# Side-chain changes in a minibinder against an L,D-transpeptidase domain

The binder covered a surface of mixed character, where arginine side chains and exposed loop backbone lay beside a short helix bearing phenylalanine and leucine. This surface belonged to an L,D-transpeptidase catalytic domain-containing protein from Pseudomonadota.

Target sequence: MRLIPGLVASLSLGMFVFGAHADYTPVEALADSLPEADKVLVRKSERRLFLLRNGEPFREYRIALGGNPVGHKLKEGDQRTPEGDYHINWRNPNSDFHLSLSISYPNEEDIARAARKGVSAGGNIMIHGQKNGEEWFENFQQLRDWTEGCIAVTNAAMQEIWHAVPNGTPIRIEP

The starting design was a minibinder of 79 residues: QKKEKLLTPDEMIEFIIETENLTKEEYYKIFSKVFKAENEDDGTVKFYDKDGNLLLTVKAKDGRRLVINPDGSFTLYEN

This is the structural model for those sequences.
Amino acid sequence: MRLIPGLVASLSLGMFVFGAHADYTPVEALADSLPEADKVLVRKSERRLFLLRNGEPFREYRIALGGNPVGHKLKEGDQRTPEGDYHINWRNPNSDFHLSLSISYPNEEDIARAARKGVSAGGNIMIHGQKNGEEWFENFQQLRDWTEGCIAVTNAAMQEIWHAVPNGTPIRIEP
Amino acid sequence: QKKEKLLTPDEMIEFIIETENLTKEEYYKIFSKVFKAENEDDGTVKFYDKDGNLLLTVKAKDGRRLVINPDGSFTLYEN
């Protein structure tokens, strides 16, 4: 369990004005109390994302994938979600999709393979929430694979992932 | 006093899998292409791809009705 000394200071904020996240929601406060993940595991065939600590899953989320969900991403525009070992390399709090964590696709091997085929490997593969302004439709979207290759979750799940998963965390994406 | 249940995404997936006798793999092969769903008058929901091709028709059994709500969630009405 991660101890968050700053959480006490954060709890002093007004609870119900939620512009640009200057204030808390109860969900954000709960997300701050989660253990820190040391690994993320994605199982594409199961449409599941797990947060792990010391080899033990402590959270599991339903995910949506790209429109061509079978197989490793080969090139830009193929709508495949990557497979393999990566890490979270940066994040966007101002995402068009609520919040985003960037996955380190393409790696050197992906780039070399794409170059041999004369194509771009693509990039900008994220874990993210729902499209801003379309979160009301979340329940339908999560029945299907609706991304261009990213890994999409509910906004509530994305809040938990955002706070539990630091940059540098390894992620393994399995078929 | 009819009963109704608002289904979560997981409950809706399980409902479709069970009703249509699918494997999870078969479900996702279809639902990687689904773009739109529409109600029919008889409590059937039809699922289409982005080009308007029909991919799946789901009819609840035993007189129950399945309905997609305007917000994209699903309600199952018991008889």
């Amino acid at each position: 369990m991660r101890l968050i000394p700053g959480l006490v200071a954060s709890l002093s904020l007004g609870m119900f004005v939620f512009g640009a996240h200057a204030d808390y929601t109860p969900v954000e406060a709960l997300a701050d109390s989660l253990p820190e993940a040391d690994k993320v595991l994605v199982r594409k065939s199961e449409r599941r994302l797990f947060l792990l600590r010391n080899g033990e899953p402590f959270r599991e989320y339903r995910i949506a994938l790209g429109g061509n969900p079978v197989g490793h991403k080969l090139k830009e525009g193929d709508q495949r979600t990557p497979e393999g070992d990566y890490h979270i390399n940066w994040r966007n709090p101002n995402s068009d999709f609520h919040l985003s964590l960037s996955i380190s696709y393409p790696n050197e091997e992906d780039i070399a393979r794409a170059a041999r085929k004369g194509v771009s490997a693509g990039g900008n593969i994220m874990i993210h929430g729902q499209k801003n302004g379309e979160e009301w439709f979340e329940n339908f979207q999560q029945l299907r694979d609706w991304t261009e290759g990213c890994i999409a979750v509910t906004n509530a799940a994305m809040q938990e992932i955002w706070h539990a998963v630091p940059n540098g965390t390894p992620i393994r994406i399995e078929p | 006093q009819k009963k109704e249940k608002l289904l979560t995404p997981d409950e809706m997936i399980e409902f479709i899998i069970e009703t249509e006798n699918l494997t999870k793999e078969e479900y996702y092969k279809i639902f990687s292409k689904v773009f739109k769903a529409e109600n029919e008058d008889d409590g059937t929901v039809k699922f289409y791809d982005k080009d308007g091709n029909l991919l799946l028709t789901v009819k609840a059994k035993d007189g129950r009705r399945l309905v997609i709500n305007p917000d994209g969630s699903f309600t199952l009405y018991e008889n």

The binder's first two helices faced target residues R47, R48, R62 and L143 and the loops at G67–P69 and R144–D145, while its strands gathered around target F140. All structures, and every gain or loss of binding described here, were computational estimates rather than measurements. Each variant was made from, and compared with, the best design so far, called the working design.

## 1. Y27F and K36Q

Binding with Y27F and K36Q was predicted to worsen sharply. Binder Y27, in the second helix, had formed a hydrogen bond to the backbone of target L143, which phenylalanine, lacking the hydroxyl, cannot do. K36, in the second strand, had only grazed target F140. The variant could not be placed reliably on the target, so its new contacts were unknown, and neither change was kept.

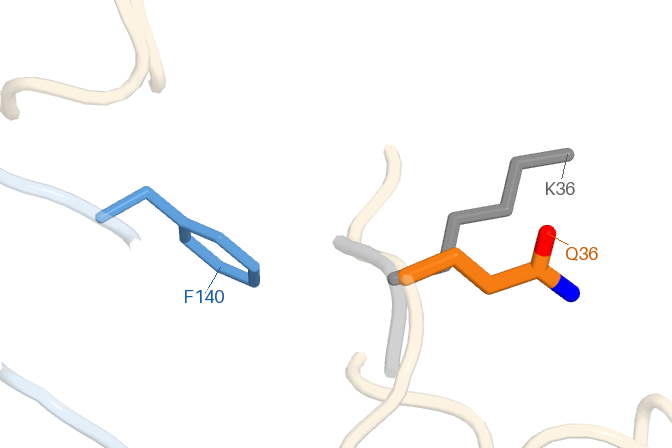
K36Q near target F140, with the variant overlaid on the earlier pose, the old side chain in gray, the new one in orange and target residues in blue. These views use one predicted model apiece and draw its polar contacts as dashes; the discussion ignores those that don't recur across predictions.

## 2. Y28I and F47V

Adopting Y28I and F47V would have left the working design the far better binder, according to the prediction. Binder Y28, in the second helix, had rested against target R47 and hydrogen-bonded to R62, while F47, in the third strand, had leaned on target F140. Both aromatic rings gave way to smaller, nonpolar branched side chains, and no dependable complex emerged. Loss of the polar contact, the packing or both may have been responsible.

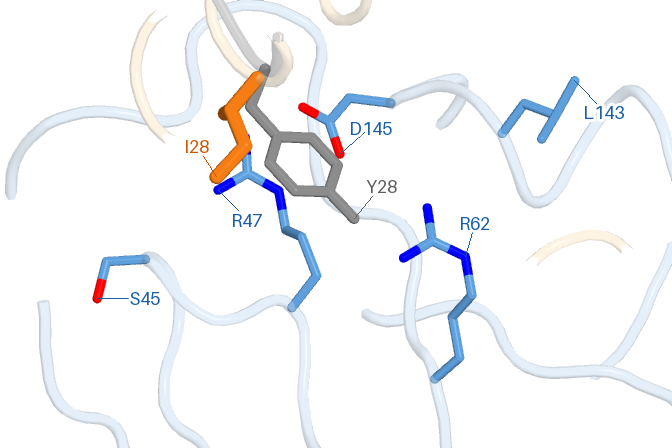
Y28I overlaid on the earlier pose, near target S45, R47, R62, L143 and D145.

## 3. F47G and D71W

All told, the variant with F47G and D71W was predicted to bind much more weakly. Glycine removed the binder side chain that had met target F140, and it also tends to destabilize strands. Tryptophan added bulk to a binder loop where D71 had only skimmed target W136 and F137. The binding geometry was too uncertain to show any compensating aromatic contact, and the pair was discarded.

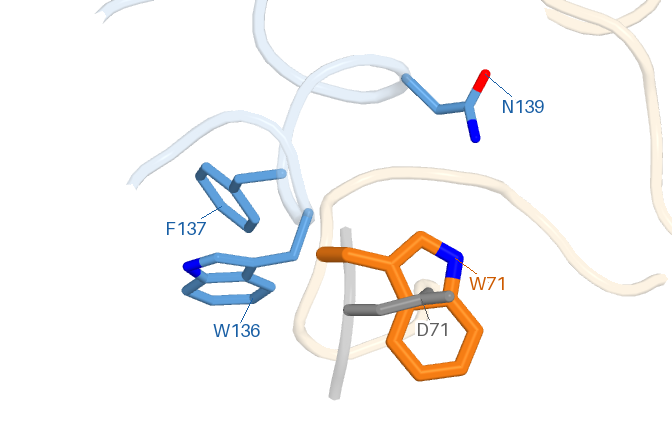
D71W overlaid on the earlier pose, near target W136, F137 and N139.

## 4. Y27M and F35I

When Y27M and F35I were introduced, the modelled complex was far weaker. Methionine could not reproduce the hydrogen bond from binder Y27 to the target's L143 backbone. Binder F35, in the second strand, had made only marginal contact with target F140 and R144. With no trustworthy arrangement to inspect, the loss could not be assigned to either change, and the starting design remained in place.

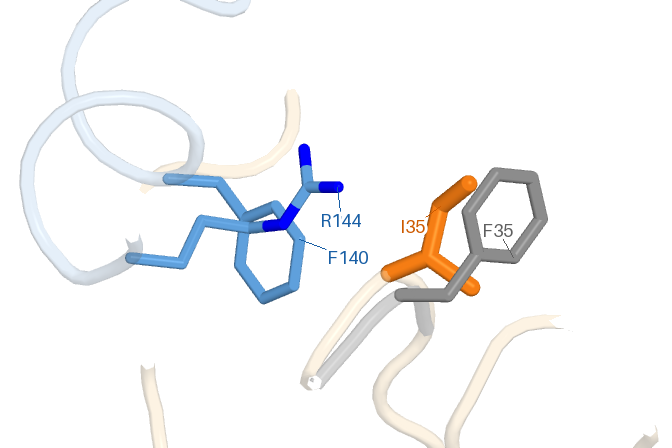
F35I overlaid on the earlier pose, near target F140 and R144.

## 5. Y28N and E38V

Carrying Y28N and E38V, the binder was predicted to bind the target far more readily. Binder N28 gave up the tyrosine's hydrogen bond to target R62, formed one to the backbone of S45 and stayed against R47. A short amide is well suited to pairing with exposed backbone. Position 38, in the second strand, had no consistent target contact before or after, although valine generally favors strands.

Elsewhere, binder F74 replaced S73 against target N139, and the backbone hydrogen bond between binder G72 and target F140 dropped out. The new bond to S45 was a plausible contributor, but the changes were not separated. Both entered the working design.

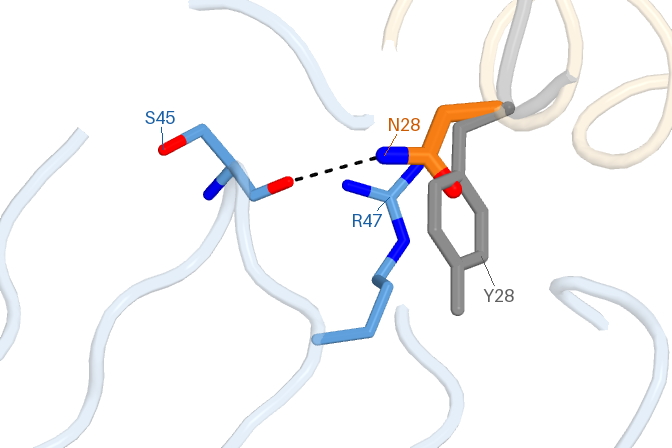
Y28N beside target S45 and R47, with the old binder overlaid on the new pose.

## 6. D10G and D71E

The variant with D10G and D71E was expected to bind far less avidly than the working design. Binder D10, in the first helix, had formed a salt bridge with target R48, and glycine both removed that charge and offered poor support for a helix. D71E merely lengthened an acidic side chain at the fringe of target W136 and F137. D10G was thus the likelier cause, though the variant yielded no credible complex in which to check this.

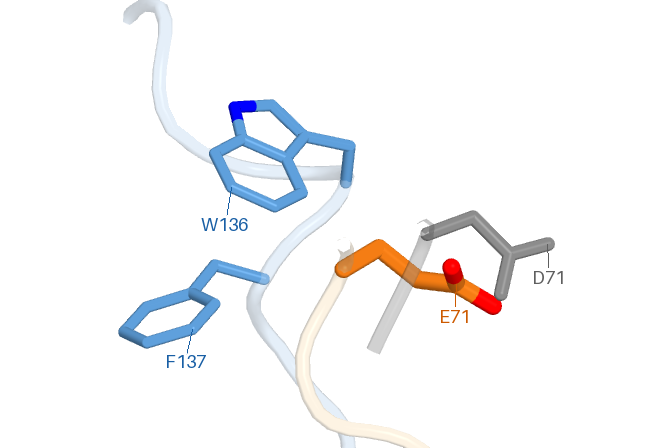
D71E overlaid on the earlier pose, near target W136 and F137.

## 7. Y27F

Predicted binding with Y27F alone worsened greatly. The hydrogen bond to the target's L143 backbone disappeared, and binder F27 only brushed R62 and L143. Binder V34 gained contact with target F140, which evidently did not compensate. The hydroxyl seemed to matter in this version of the binder, and tyrosine was retained.

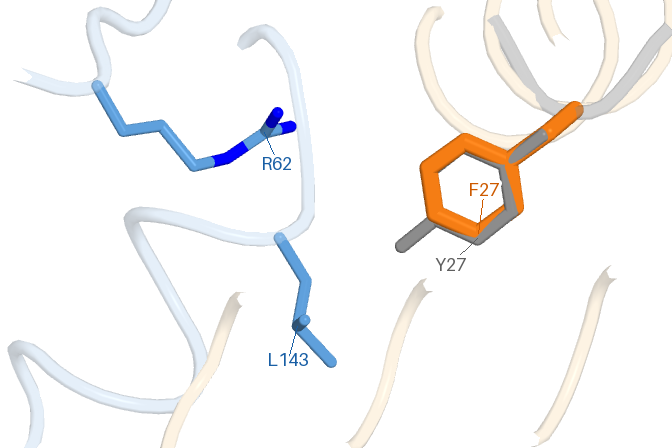
Y27F beside target R62 and L143.

## 8. I13T

With I13T adopted, the working design was predicted to be outperformed. Binder I13, in the first helix, had lain against target R62 and L143, whereas T13 hydrogen-bonded to R62. Threonine keeps the branched shape of isoleucine but adds a hydroxyl that can accept a hydrogen bond from arginine.

Around it, binder P9 came against R62, D10 gained a salt bridge to the same arginine, and K24 reached target E46, while binder F74 lost contact with N139. The smaller, polar residue may have let the first helix settle more favorably around R62. I13T was carried forward.

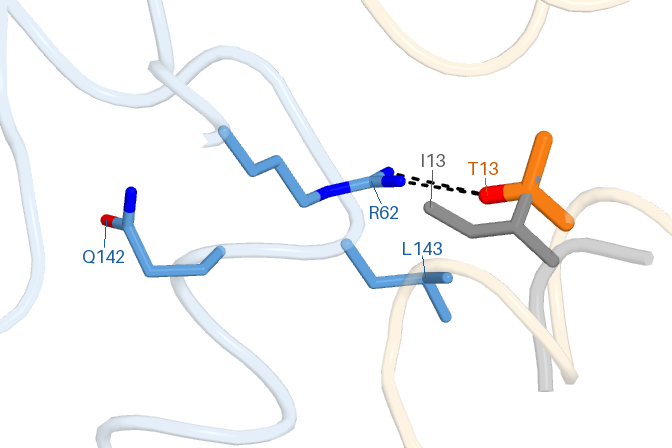
I13T near target R62, Q142 and L143.

## 9. G72K

Overall, the G72K variant was expected to bind much more weakly. Binder G72, at the start of the sixth strand, could form a backbone hydrogen bond with target F140, although this bond did not appear in every model. Glycine permits close approach and unusual backbone angles, and lysine may have disturbed either. No reliable placement was obtained, and glycine stayed.

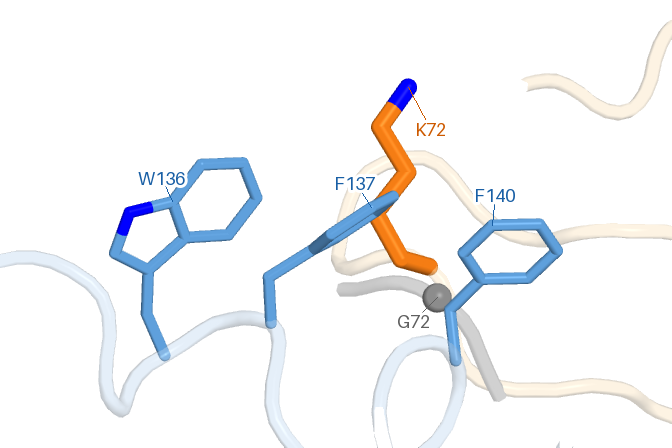
G72K overlaid on the earlier pose, near target W136, F137 and F140.

## 10. K33W

When K33W was introduced, the computed complex was much weaker. Binder K33, at the end of the second helix, had hydrogen-bonded to the backbone of target G67 and to N68. A flexible side chain ending in an amine suits such a polar loop, and a rigid indole was probably a poor substitute. The variant found no well-defined position on the target and was set aside.

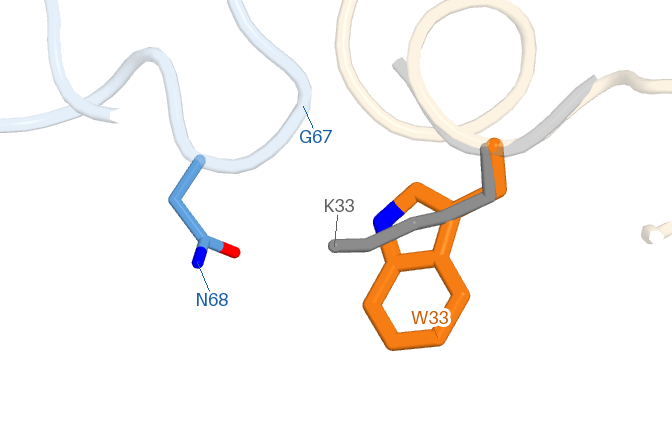
K33W overlaid on the earlier pose, near target G67 and N68.

## 11. S32R and P70L

Bearing S32R and P70L, the binder was predicted to bind far less readily. Binder S32, in the second helix, had fitted against target P69 and D145, where arginine may have been too large despite its opposite charge to D145. Binder P70 had hardly reached target W136 and F137, but may have shaped its own loop. The modelled complex was too uncertain to distinguish these explanations, and both changes were dropped.

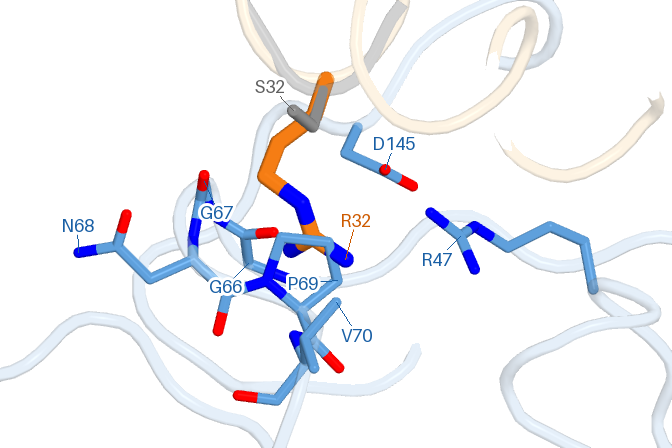
S32R overlaid on the earlier pose, near target R47, the G66–V70 loop and D145.

## 12. Y27F and F35V

The variant with Y27F and F35V was predicted to bind more avidly than the working design. Binder F27 again lacked the hydrogen bond to target L143 and made only glancing contact with R62 and L143. V35, like F35 before it, stayed at the edge of target F140 and R144. Binder V34 lost its packing against R144, and K24 came near the like-charged target R62.

These contacts did not explain the gain. Y27F alone had been strongly unfavorable in variant 7, but this binder differed by both I13T and F35V, so either could have altered its effect. The pair joined the working design.

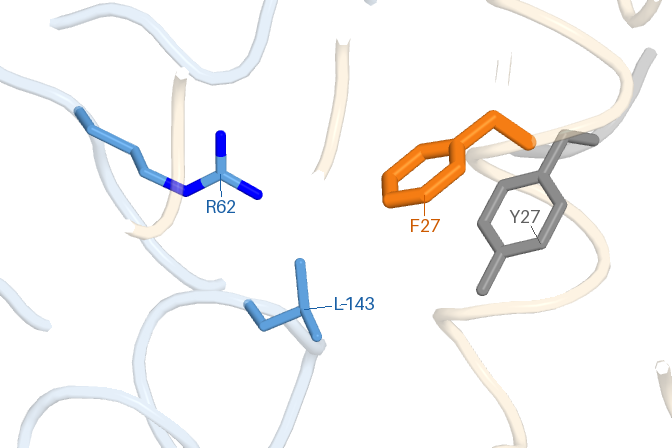
Y27F beside target R62 and L143.

## 13. T13I

Binding with T13I was predicted to worsen markedly. The restored isoleucine lay against target R62 and L143 again, in place of threonine's hydrogen bond to R62. Binder P9 lost its contacts with target R62, N139 and Q142, while V34 and F47 gained contact with F140. Together with variant 8, this reversal supported a preference for the smaller, polar side chain, and T13 was kept.

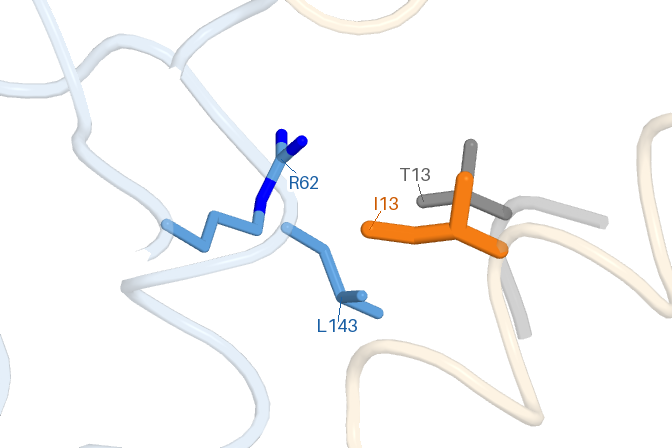
T13I beside target R62 and L143.

## 14. P9F and K33Y

Had P9F and K33Y gone ahead, the predicted binding would have fallen far below that of the working design. Binder P9, at the start of the first helix, had nestled against target R62, N139 and Q142, where phenylalanine may have been too bulky. K33Y removed the amine that had served target G67 and N68, as K33W had done. The variant gave no convincing binding geometry, and the two effects were not resolved.

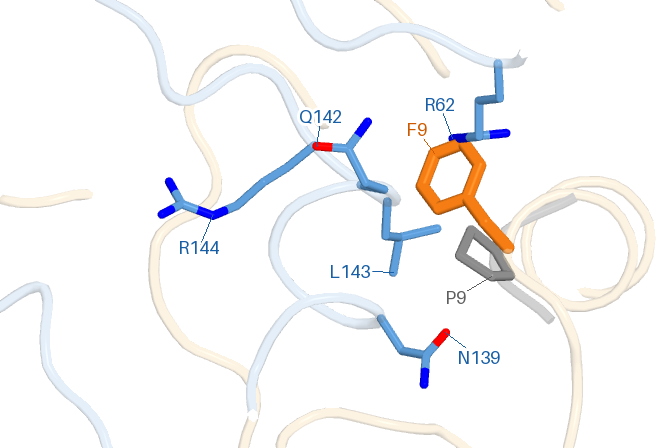
P9F overlaid on the earlier pose, near target R62, N139, Q142, L143 and R144.

## 15. P9M and S73Y

Taken together, P9M and S73Y were predicted to weaken binding greatly. Methionine replaced the compact proline facing target R62, N139 and Q142. Tyrosine enlarged binder S73, in the sixth strand, which was again in contact with N139 in the working design. Crowding near N139 was a possible cause, but no secure model of the complex was available to confirm it. Neither change was kept.

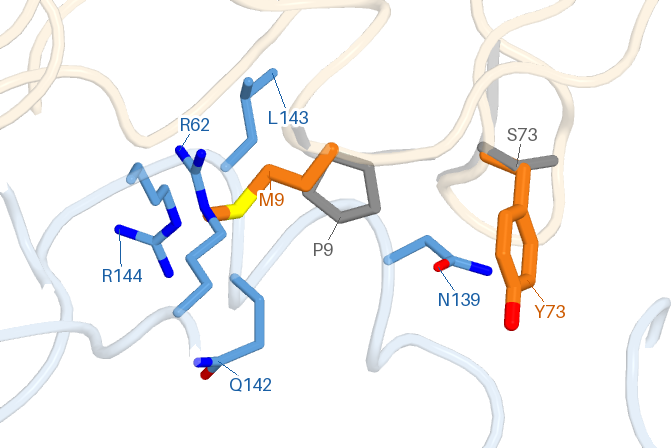
P9M and S73Y overlaid on the earlier pose, near target R62, N139, Q142, L143 and R144.

## Final design and target preferences

The best design overall was variant 12, which combined I13T, Y27F, Y28N, F35V and E38V. It was predicted to bind far better than the starting design, and its interface was modelled with confidence.

Final sequence: QKKEKLLTPDEMTEFIIETENLTKEEFNKIFSKVVKAVNEDDGTVKFYDKDGNLLLTVKAKDGRRLVINPDGSFTLYEN

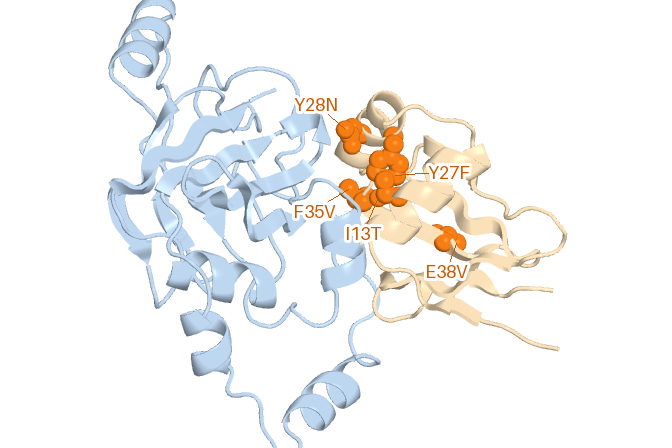
The whole final complex, with the target in pale blue, the binder in pale orange and the side chains that differ from the start as orange spheres.

The predictions favored polar partners for the target's arginines and exposed backbone. These were an acidic residue at binder position 10 for R48 and R62, threonine at 13 for R62, and lysine at 33 for G67 and N68. Asparagine at 28, introduced together with V38, served the S45 backbone. Binder F31 and V34 added backbone hydrogen bonds to target D145 and R144, respectively. Nonpolar binder residues M12, F31, A37, I68 and F74 covered target F140 and L143, though these positions were never varied.

The predictions also favored keeping binder P9, S32, G72 and S73 small and F47 large, but among these only G72 was changed alone. The clearest things to avoid were isoleucine at 13, lysine at 72 and tryptophan at 33. Removing the hydroxyl at position 27 was favored only in the design that also carried T13 and V35.